# Reading a Lysine-Rich Helical Site on Mediator Subunit 31

A tryptophan on a helix is the landmark of this site, with lysines and glutamates spaced around it. The target is Mediator of RNA polymerase II transcription subunit 31, from Fungi incertae sedis, part of the complex that relays regulatory signals to the polymerase. The binder is an antibody Fv, a heavy-chain and a light-chain variable domain.

Every structure and every binding outcome below is computed, not measured.

Target sequence: MSEAIVPDSSMLSDSATQKTEPLNGMQEDKLAKERFEVELEFVQCLANPWYINFLAQQGYFDQPAFVNYLKYLRYWQKPEYARFVVYPNALAFLDLLQYQSFRDEMKKVEKATWVHEQQYFHWRWPNLQPQEE

Starting binder: VH: DVQLQESGPSLVKPSQTLSLTCSVTGDSDDDPFRSWIRKFPGNRLEYMGYVILGGMTFYNPSLKSRISITRDTSKNQYYLDLNSVTTEDTATYYCANGSGDYWGQGTLVTVSA VL: DIVLTQSPATLSVTPGNSVSLSCRASQSVSNYLHWYQQKSHESPRLLIKFASKLVSGIPSRFSGSGSGTDFTLSINSVETEDFGMYFCQQDLTEPYTFGGGTKLEIK

Predicted structure:
């Protein structure tokens, strides 16, 4: 599972596909569609606390460019983009990932496990939450 | 700068629910964790639990069936409810942020008949 | 639960002397060990985070060392305002736990 997509700004800006014919509008549409699909897939991976734990432990959150990328991806929270997000908790985690203290906490495997367990009960049985009284 | 302040009753009868409020003033959006800690007579500290922005919680297993921590972001407040208290719950209660940089002044709650 | 054992329970010192306070964990907490000071009628004050990182605004006479299970808080040339309680706290494994404290008092 650690081999899930990890966007790289160099890969997004100058992919292995060579730009030998720069003038075609259909080629620009294909690149824009590919970018949309890659970013959507990455945002949806953020619904998985184990993937977030992987990112934290591999040092991605220590890279300012990556943190700025997470900030950029907040455009998926706008209604016109959010409708494509299958896992709505992905957007909740994207909000939490804007905080350094949350990124630091997700380095702990036990925390990722706890977050996963909390999501499982809320997501699977939303009307069976524990009594708080 | 951020300031936290506990409020609530100083005396609670056994078997009742202890309810406390932490009011947060100033702008501290750098820490989505909000915690409660208590200090017993004799200088023993116990970490009670926390709530994260978005509502997820952790509770110390010693308190899990009795404790509830909630937050209201529109009021910039979060709350502790501790059910079925006994005299062993007499302590000074603190609210704090997750990193421990900011603590409330603490409020002494005595549980007695 | 991870037990943090602090020693000594009480440490008497003449101002100007240096001291070391011990915290031992029942299992490894890596560097997720923090030190607090608490004076009478005050809230705890974070001094050292992650075993050795001095918190902004804390005097440089405070320092921390150790990792895993054995940790030390050192105070070089104790001043009169340093007297009070000192607690270690771990936040690697939930539930987070505190040590029993060391009281630093004037000799």
């Amino acid at each position: 599972m650690s081999e899930a997509i990890v966007p790289d700004s160099s890969m997004l800006s100058d992919s292995a596909t060579q730009k030998t014919e720069p003038l075609n509008g259909m080629q620009e549409d294909k690149l824009a569609k590919e970018r949309f699909e890659v970013e959507l897939e990455f945002v949806q991976c953020l619904a998985n606390p184990w993937y977030i734990n992987f990112l934290a432990q591999q040092g991605y959150f220590d890279q300012p460019a990556f943190v700025n990328y997470l900030k950029y991806l907040r455009y998926w929270q706008k209604p016109e983009y959010a409708r494509f997000v299958v896992y709505p908790n992905a957007l909740a985690f994207l909000d939490l990932l804007q905080y350094q203290s949350f990124r630091d906490e997700m380095k702990k495997v036990e925390k990722a496990t706890w977050v996963h367990e909390q999501q499982y009960f809320h997501w699977r049985w939303p009307n069976l939450q524990p009594q708080e009284e | 700068d951020v300031q936290l302040q506990e409020s609530g009753p100083s005396l609670v009868k056994p078997s009742q629910t202890l309810s406390l409020t932490c009011s947060v003033t100033g702008d501290s959006d750098d820490d989505p964790f909000r915690s409660w800690i208590r200090k017993f007579p004799g200088n023993r500290l116990e970490y009670m639990g926390y709530v994260i922005l978005g509502g997820m919680t952790f509770y110390n297993p010693s308190l899990k069936s009795r404790i509830s921590i909630t937050r209201d972001t529109s009021k910039n407040q979060y709350y502790l409810d501790l059910n079925s208290v006994t005299t062993e719950d007499t302590a000074t209660y603190y609210c704090a942020n997750g990193s421990g940089d900011y603590w409330g002044q603490g409020t002494l709650v005595t549980v007695s008949a | 639960d991870i037990v943090l054992t602090q020693s000594p329970a009480t440490l008497s010192v003449t101002p100007g002397n240096s001291v070391s306070l011990s915290c031992r964990a029942s299992q490894s907490v890596s560097n997720y060990l923090h030190w607090y000071q608490q004076k009478s009628h005050e809230s705890p004050r974070l001094l050292i985070k992650f075993a050795s990182k001095l918190v902004s605004g804390i005097p440089s006479r405070f320092s921390g060392s150790g990792s895993g299970t054995d940790f030390t808080l050192s105070i070089n040339s104790v001043e009169t305002e340093d007297f009070g309680m000192y607690f270690c706290q771990q936040d690697l494994t939930e539930p987070y736990t505190f040590g029993g404290g060391t009281k630093l008092e004037i000799k």

Residues are numbered sequentially along each chain as shown, not by an antibody scheme. The landmark is the target's W114. In the starting model, heavy-chain F58 lies against it and heavy-chain T57 reaches it with a backbone hydrogen bond. Heavy-chain F33 meets the target's F102 and E105, while light-chain Y32 and D91 engage the target's K108. Each variant below is compared with the template, meaning the best design so far.

## Heavy-chain I52V with light-chain E94A

Heavy-chain I52V plus light-chain E94A: keep or toss, binding-wise?

Result: Keep; binding is predicted to improve, and this pair becomes the template. In the second heavy-chain loop, V52 still touches the target's L96. In the third light-chain loop, E94 gives up a salt bridge with the target's K111, and A94 makes a backbone hydrogen bond to E110 instead. Removing a negative charge near E110 may help, but the two swaps are not separated.

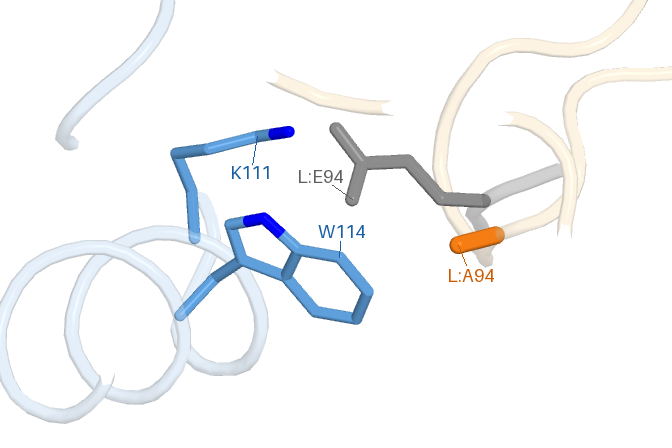
Light-chain E94A, with the old side chain in gray, the new one in orange and the target's K111 and W114 in blue. Throughout, dashed lines are the polar contacts of just the one model drawn; the text follows the consensus of the predictions, so the two can differ.

## Light-chain Y32R with light-chain D91N

What's the binding outcome of light-chain Y32R plus light-chain D91N?

Result: A reduction, by prediction; the template stays. Y32, in the first light-chain loop, rests on the target's K108. R32 keeps that contact and gains a salt bridge with E105, but brings its positive charge close to K108, a plausible cost. N91 keeps the backbone hydrogen bond to K108 and loses D91's salt bridge with it. The pair leaves the blame shared.

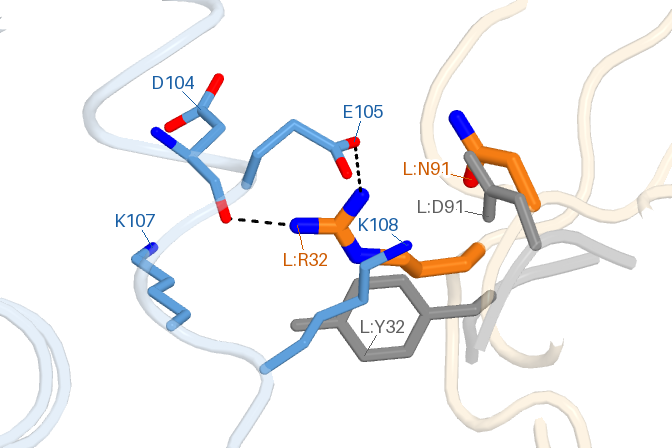
Light-chain Y32R and D91N beside the target's D104, E105, K107 and K108.

## Heavy-chain Y50W with heavy-chain M56Q

Do heavy-chain Y50W and M56Q together reduce the binder's affinity for the target?

Result: Yes, affinity is predicted to fall sharply, so the template stays. Both residues belong to the second heavy-chain loop. Y50 hydrogen-bonds to the target's K111, and M56 lies against F93 and V115. The variant gives no trustworthy binding arrangement, so its new contacts can't be read. Exchanging greasy M56 for polar glutamine may hurt, though Y50W could matter as much.

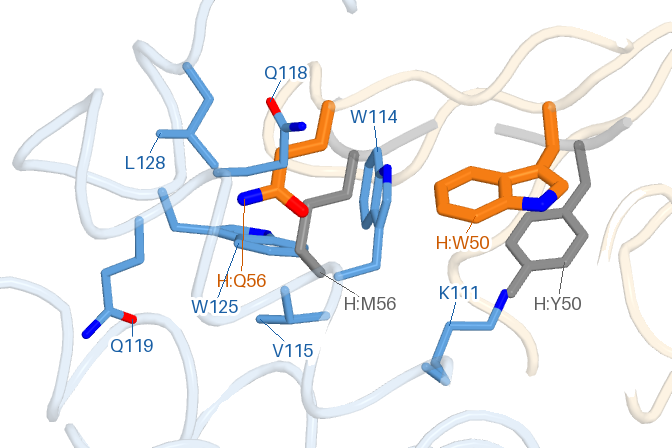
Heavy-chain Y50W and M56Q with nearby target residues, including K111, W114, V115 and Q118.

## Heavy-chain D31I

What is the net effect on binding when the template is altered to give the heavy-chain D31I variant?

Result: A large net loss in predicted binding; the template is unchanged. D31, in the first heavy-chain loop, makes only light contact with the target's Y99 and S101. With I31, the model no longer settles on a reliable arrangement. An oily side chain probably suits the polar S101 less well than a charged one, but such slight contacts don't explain so large a drop.

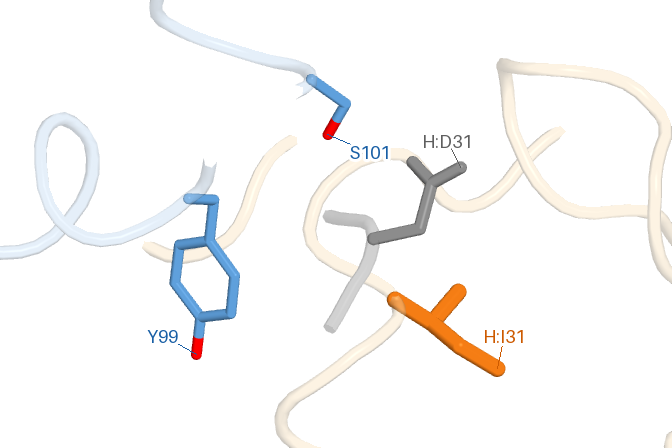
Heavy-chain D31I near the target's Y99 and S101.

## Heavy-chain F33Y

Heavy-chain F33Y: keep or toss, binding-wise?

Result: Toss; binding is predicted to worsen, and the template holds. F33 sits in the first heavy-chain loop against the target's S101, F102 and E105, and Y33 touches the same three. The visible loss is elsewhere: light-chain Y96 drops its hydrogen bond to E105. Tyrosine's added polar group may be unwelcome here, though residue 33's own contacts show no damage.

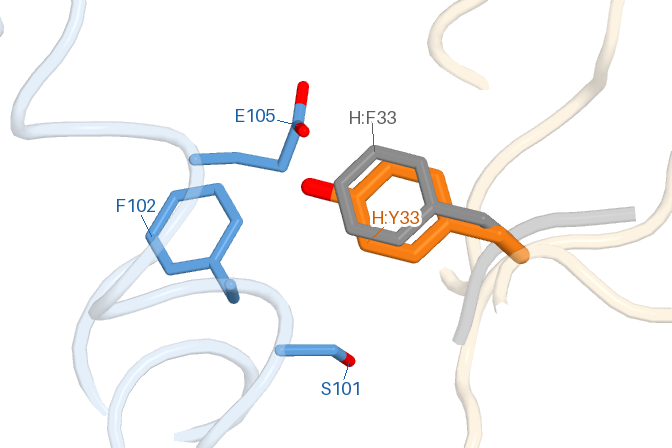
Heavy-chain F33Y facing the target's S101, F102 and E105.

## Heavy-chain F58R

What's the binding outcome of heavy-chain F58R?

Result: An improvement, by prediction, and R58 enters the template. F58, in the second heavy-chain loop, lies against the target's W114. R58 keeps that contact and adds a salt bridge with E110, despite sitting near the like-charged K111. The neighboring T57 loses its backbone hydrogen bonds to W114 and Q118, and F33 loses touch with S101. The new pairing of opposite charges probably outweighs these losses.

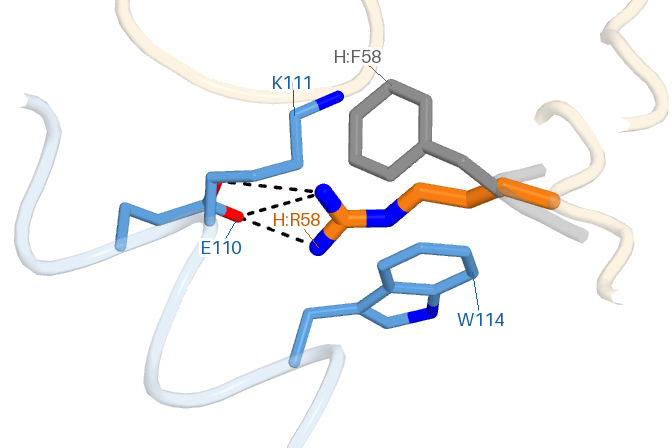
Heavy-chain F58R with the target's E110, K111 and W114.

## Heavy-chain T57A with light-chain A94N

Do heavy-chain T57A and light-chain A94N together reduce the binder's affinity for the target?

Result: No, affinity is predicted to increase, and both swaps join the template. T57 has only glancing contact with the target's W114 and Q118, and A57 is similarly light against W114 and E132. N94 grazes E110, as A94 did, and now E132 too. Nearby light-chain T93 also gains contact with E110. These small changes don't clearly explain the gain, nor show which swap brings it.

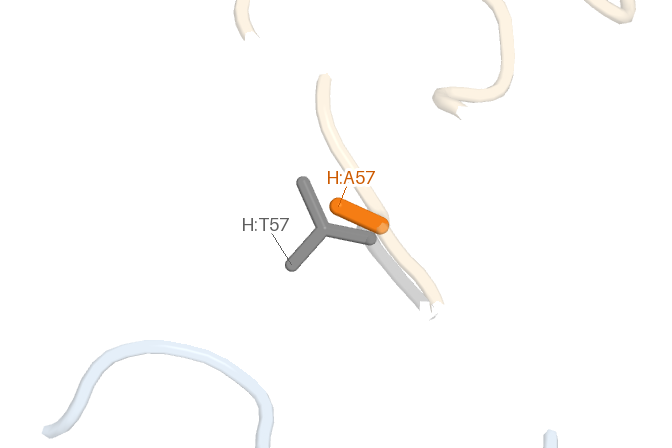
Heavy-chain T57A, where no target residue is close enough to be drawn.

## Heavy-chain A57Y with light-chain L92N

What is the net effect on binding when the template is altered to give the heavy-chain A57Y plus light-chain L92N variant?

Result: A net loss in predicted binding; the template keeps A57 and L92. Y57 finds a new neighbor in the target's P130. L92, in the third light-chain loop, rests on K108, whereas N92 only grazes K108 and E110. Contacts from V52 to L96 and from T93 to E110 also vanish. The bulk of Y57 may disturb its surroundings, but L92N could equally be responsible.

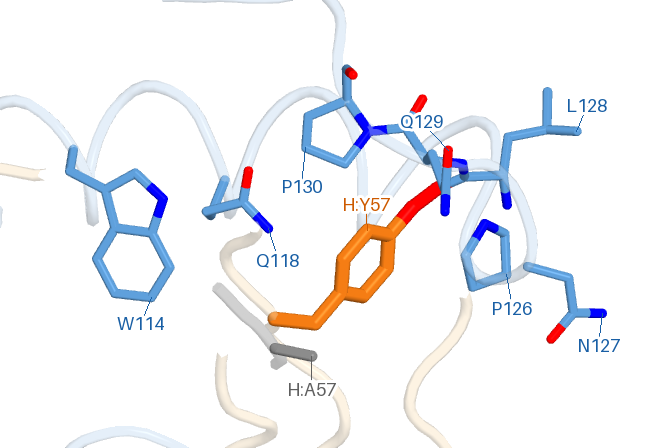
Heavy-chain A57Y with nearby target residues, including W114, Q118 and P130.

## Heavy-chain P32Q with light-chain Y32D

Heavy-chain P32Q plus light-chain Y32D: keep or toss, binding-wise?

Result: Toss; binding is predicted to worsen greatly, and the template stands. The two positions share a number but sit on different chains. Heavy-chain P32 lies against the target's Y99, and light-chain Y32 against K108. No dependable arrangement emerges for the variant. D32 gives up an aromatic ring, a likely handicap even beside a lysine, but P32Q may contribute too.

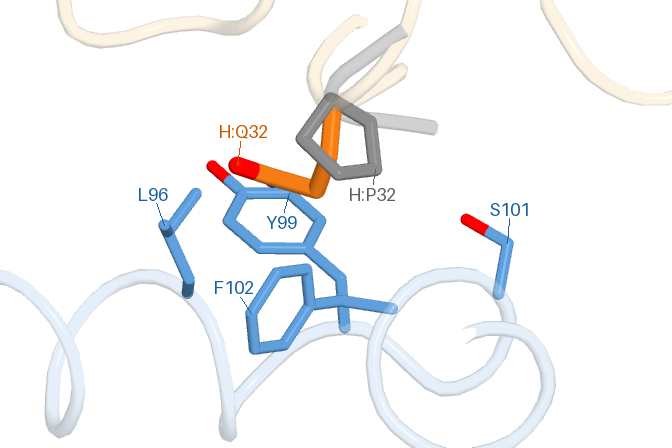
Heavy-chain P32Q laid onto the earlier design's pose, with the target's L96, Y99, S101 and F102.

## Light-chain Y32L

What's the binding outcome of light-chain Y32L?

Result: A large reduction, by prediction; the template keeps Y32. This swap tests the position alone. Y32 rests on the target's K108, and with L32 the model can't place the binder reliably. Leucine is greasy but has neither an aromatic ring nor a polar group, which probably makes it a poorer partner for a charged lysine.

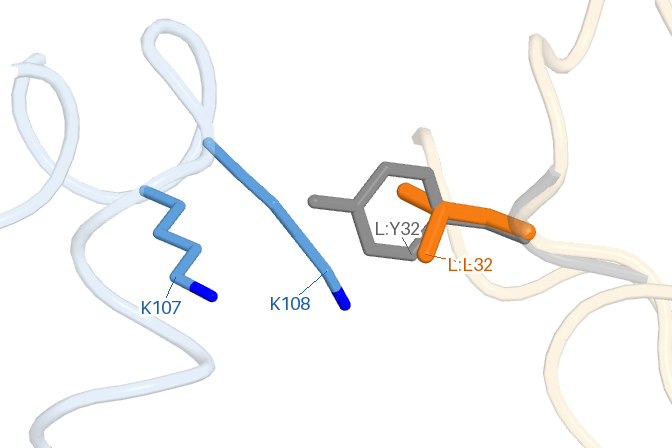
Light-chain Y32L laid onto the earlier design's pose, with the target's K107 and K108.

## Heavy-chain P32A with light-chain D91Y

Do heavy-chain P32A and light-chain D91Y together reduce the binder's affinity for the target?

Result: No, affinity is predicted to increase, and the pair becomes the template. A32 keeps P32's contact with the target's Y99 and adds a backbone hydrogen bond to S101. Nearby heavy-chain D30 now contacts Q100 and bonds with the backbones of Q100 and S101. Y91 retains the backbone hydrogen bond to K108 but loses D91's salt bridge. Alanine's less restricted backbone may help, though D91Y could share the credit.

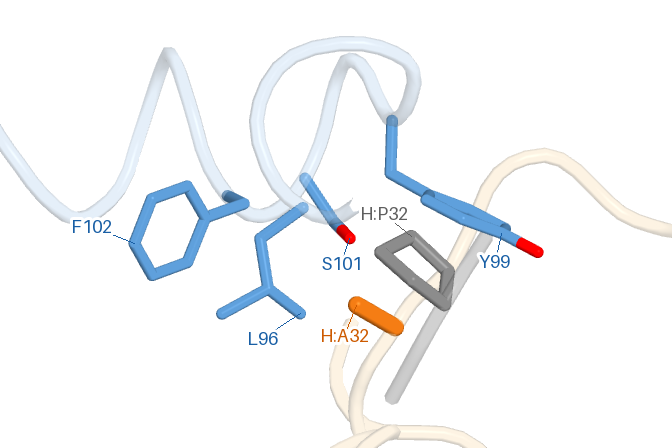
Heavy-chain P32A with the target's L96, Y99, S101 and F102.

## Heavy-chain F33S

What is the net effect on binding when the template is altered to give the heavy-chain F33S variant?

Result: A net loss in predicted binding; F33 stays in the template. F33 spans the target's S101, F102 and E105, while S33 has only a faint contact with S101. Heavy-chain V52 also leaves W114, and light-chain Y96 loses its hydrogen bond to K111. Serine is probably too small and polar to replace the ring beside F102.

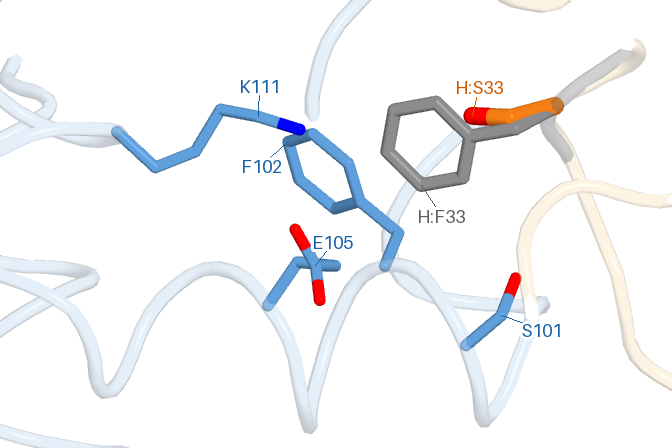
Heavy-chain F33S with the target's S101, F102, E105 and K111.

## Heavy-chain F33T with heavy-chain R58V

Heavy-chain F33T plus heavy-chain R58V: keep or toss, binding-wise?

Result: Toss; binding is predicted to worsen greatly, leaving the template as it was. F33 touches the target's S101, F102 and E105; R58 pairs with E110 and lies on W114. The variant yields no credible arrangement. V58 cannot form a salt bridge and T33 has no aromatic ring, so either swap could plausibly hurt.

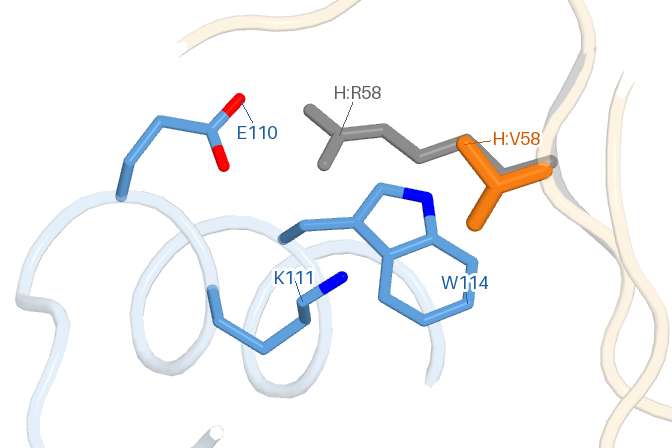
Heavy-chain R58V laid onto the earlier design's pose, with the target's E110, K111 and W114.

## Light-chain Y32H

What's the binding outcome of light-chain Y32H?

Result: A large reduction, by prediction; the template retains Y32. H32 still touches the target's K108, adds V109 and hydrogen-bonds to V109's backbone. Yet the whole binder shifts: N94 loses its backbone hydrogen bond to E110, and Y96 loses those to E105 and K108. Histidine is aromatic but smaller than tyrosine, which may be why it can't hold the original arrangement.

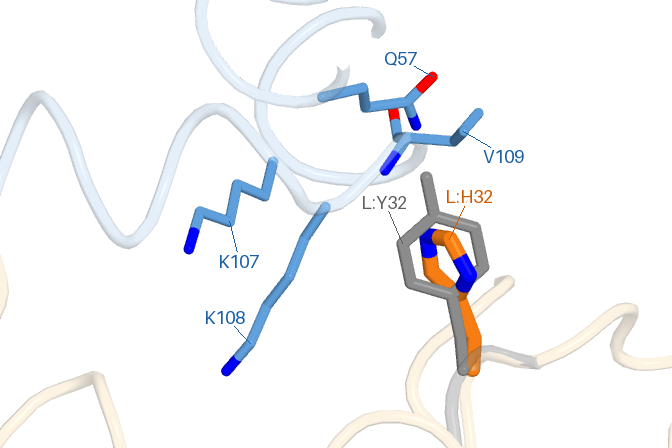
Light-chain Y32H, with the old binder laid onto the new pose, near the target's Q57, K107, K108 and V109.

## Heavy-chain Y50S with light-chain Y32W

Do heavy-chain Y50S and light-chain Y32W together reduce the binder's affinity for the target?

Result: Yes, affinity is predicted to drop sharply, and the template is kept. Y50 hydrogen-bonds to the target's K111 and lies against W114; Y32 rests on K108. Neither replacement can be placed with confidence. Small S50 probably can't cover W114 as tyrosine does, but the larger W32 may also be at fault.

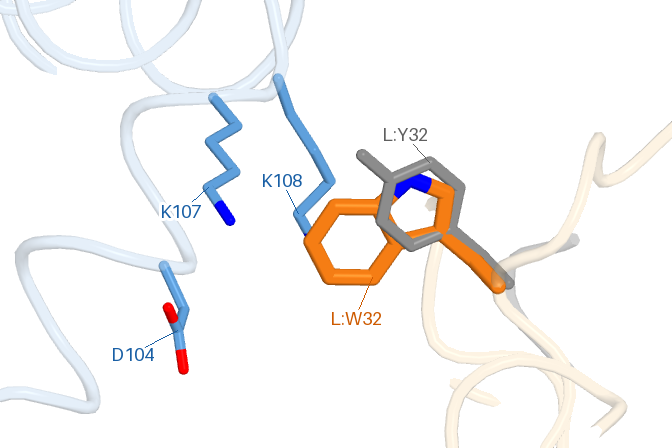
Light-chain Y32W with the target's D104, K107 and K108.

## Heavy-chain D30R with heavy-chain A32G

What is the net effect on binding when the template is altered to give the heavy-chain D30R plus A32G variant?

Result: A large net loss in predicted binding; the template keeps D30 and A32. D30 contacts the target's Q100 and bonds with the backbones of Q100 and S101. A32 touches Y99 and has a backbone hydrogen bond to S101. The variant has no reliable arrangement. Reversing the charge at position 30 may be harmful, but A32G is not ruled out.

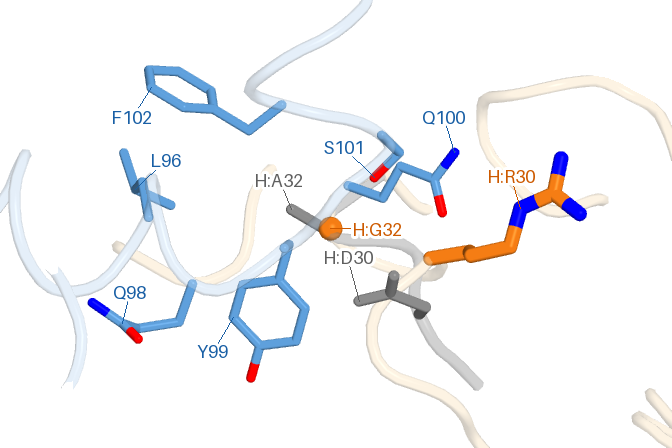
Heavy-chain D30R and A32G with nearby target residues, including Y99, Q100 and S101.

## Heavy-chain F33M

Heavy-chain F33M: keep or toss, binding-wise?

Result: Toss; binding is predicted to worsen greatly, and the template is unchanged. M33 keeps contact with the target's E105 but loses S101 and F102. D30 also drops its hydrogen bond to Q100's backbone, and V52 leaves W114. A new hydrogen bond from light-chain N94 to E132 doesn't compensate. Methionine is greasy but not aromatic, which probably matters beside F102.

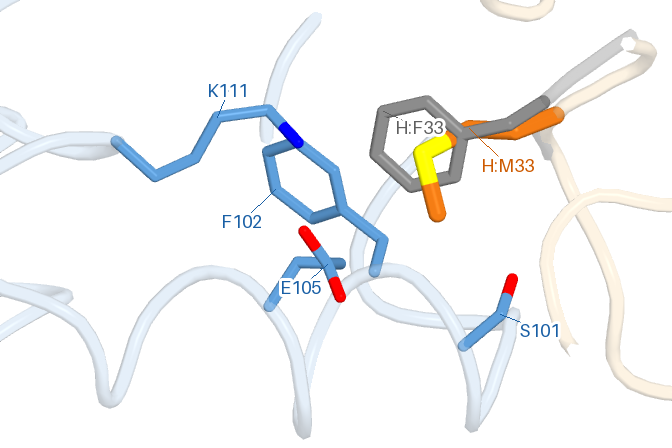
Heavy-chain F33M with the target's S101, F102, E105 and K111.

## The overall best design

The best design is the template that came from heavy-chain P32A with light-chain D91Y. Against the start, it carries heavy-chain P32A, I52V, T57A and F58R, and light-chain D91Y and E94N. Its binding is predicted to be far better than the starting design's.

Final binder: VH: DVQLQESGPSLVKPSQTLSLTCSVTGDSDDDAFRSWIRKFPGNRLEYMGYVVLGGMARYNPSLKSRISITRDTSKNQYYLDLNSVTTEDTATYYCANGSGDYWGQGTLVTVSA VL: DIVLTQSPATLSVTPGNSVSLSCRASQSVSNYLHWYQQKSHESPRLLIKFASKLVSGIPSRFSGSGSGTDFTLSINSVETEDFGMYFCQQYLTNPYTFGGGTKLEIK

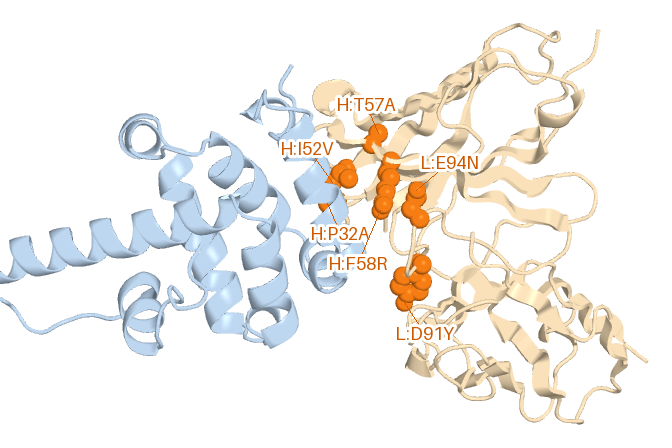
The whole final complex, with the target in pale blue, the binder in pale orange and the side chains that differ from the start as orange spheres.

## What this target wants from a binder

The predictions favor an aromatic anchor at heavy-chain 33, against the target's S101, F102 and E105. Phenylalanine is preferred: tyrosine, serine and methionine each lose when tried alone, and threonine loses alongside another swap.

Light-chain 32, against K108, favors tyrosine. Leucine and histidine fail alone; arginine, aspartate and tryptophan fail in pairs. Since histidine is aromatic too, a ring by itself isn't enough.

At heavy-chain 58, the predictions favor a side chain that covers W114 and also offers a positive charge to E110. Arginine does both, and beats phenylalanine in a single swap. Nearby, Y50 joins K111 and W114; tryptophan and serine both lose there, but only in company with other swaps.

Along the first heavy-chain loop, aspartate is favored over isoleucine at 31. Aspartate at 30 and a small alanine at 32 accompany good contacts with Y99, Q100 and S101, though their separate worth is untested. Alanine at heavy-chain 57, valine at 52, and uncharged residues at light-chain 91 and 94 also come with gains, but always in pairs, so they are weaker lessons.

What to avoid, on these predictions, is trimming or replacing the F33 ring, altering light-chain Y32, or putting an oily residue at heavy-chain 31. Nor should a single new bond be trusted as a sign of success: several losing variants gain one while the rest of the interface slips.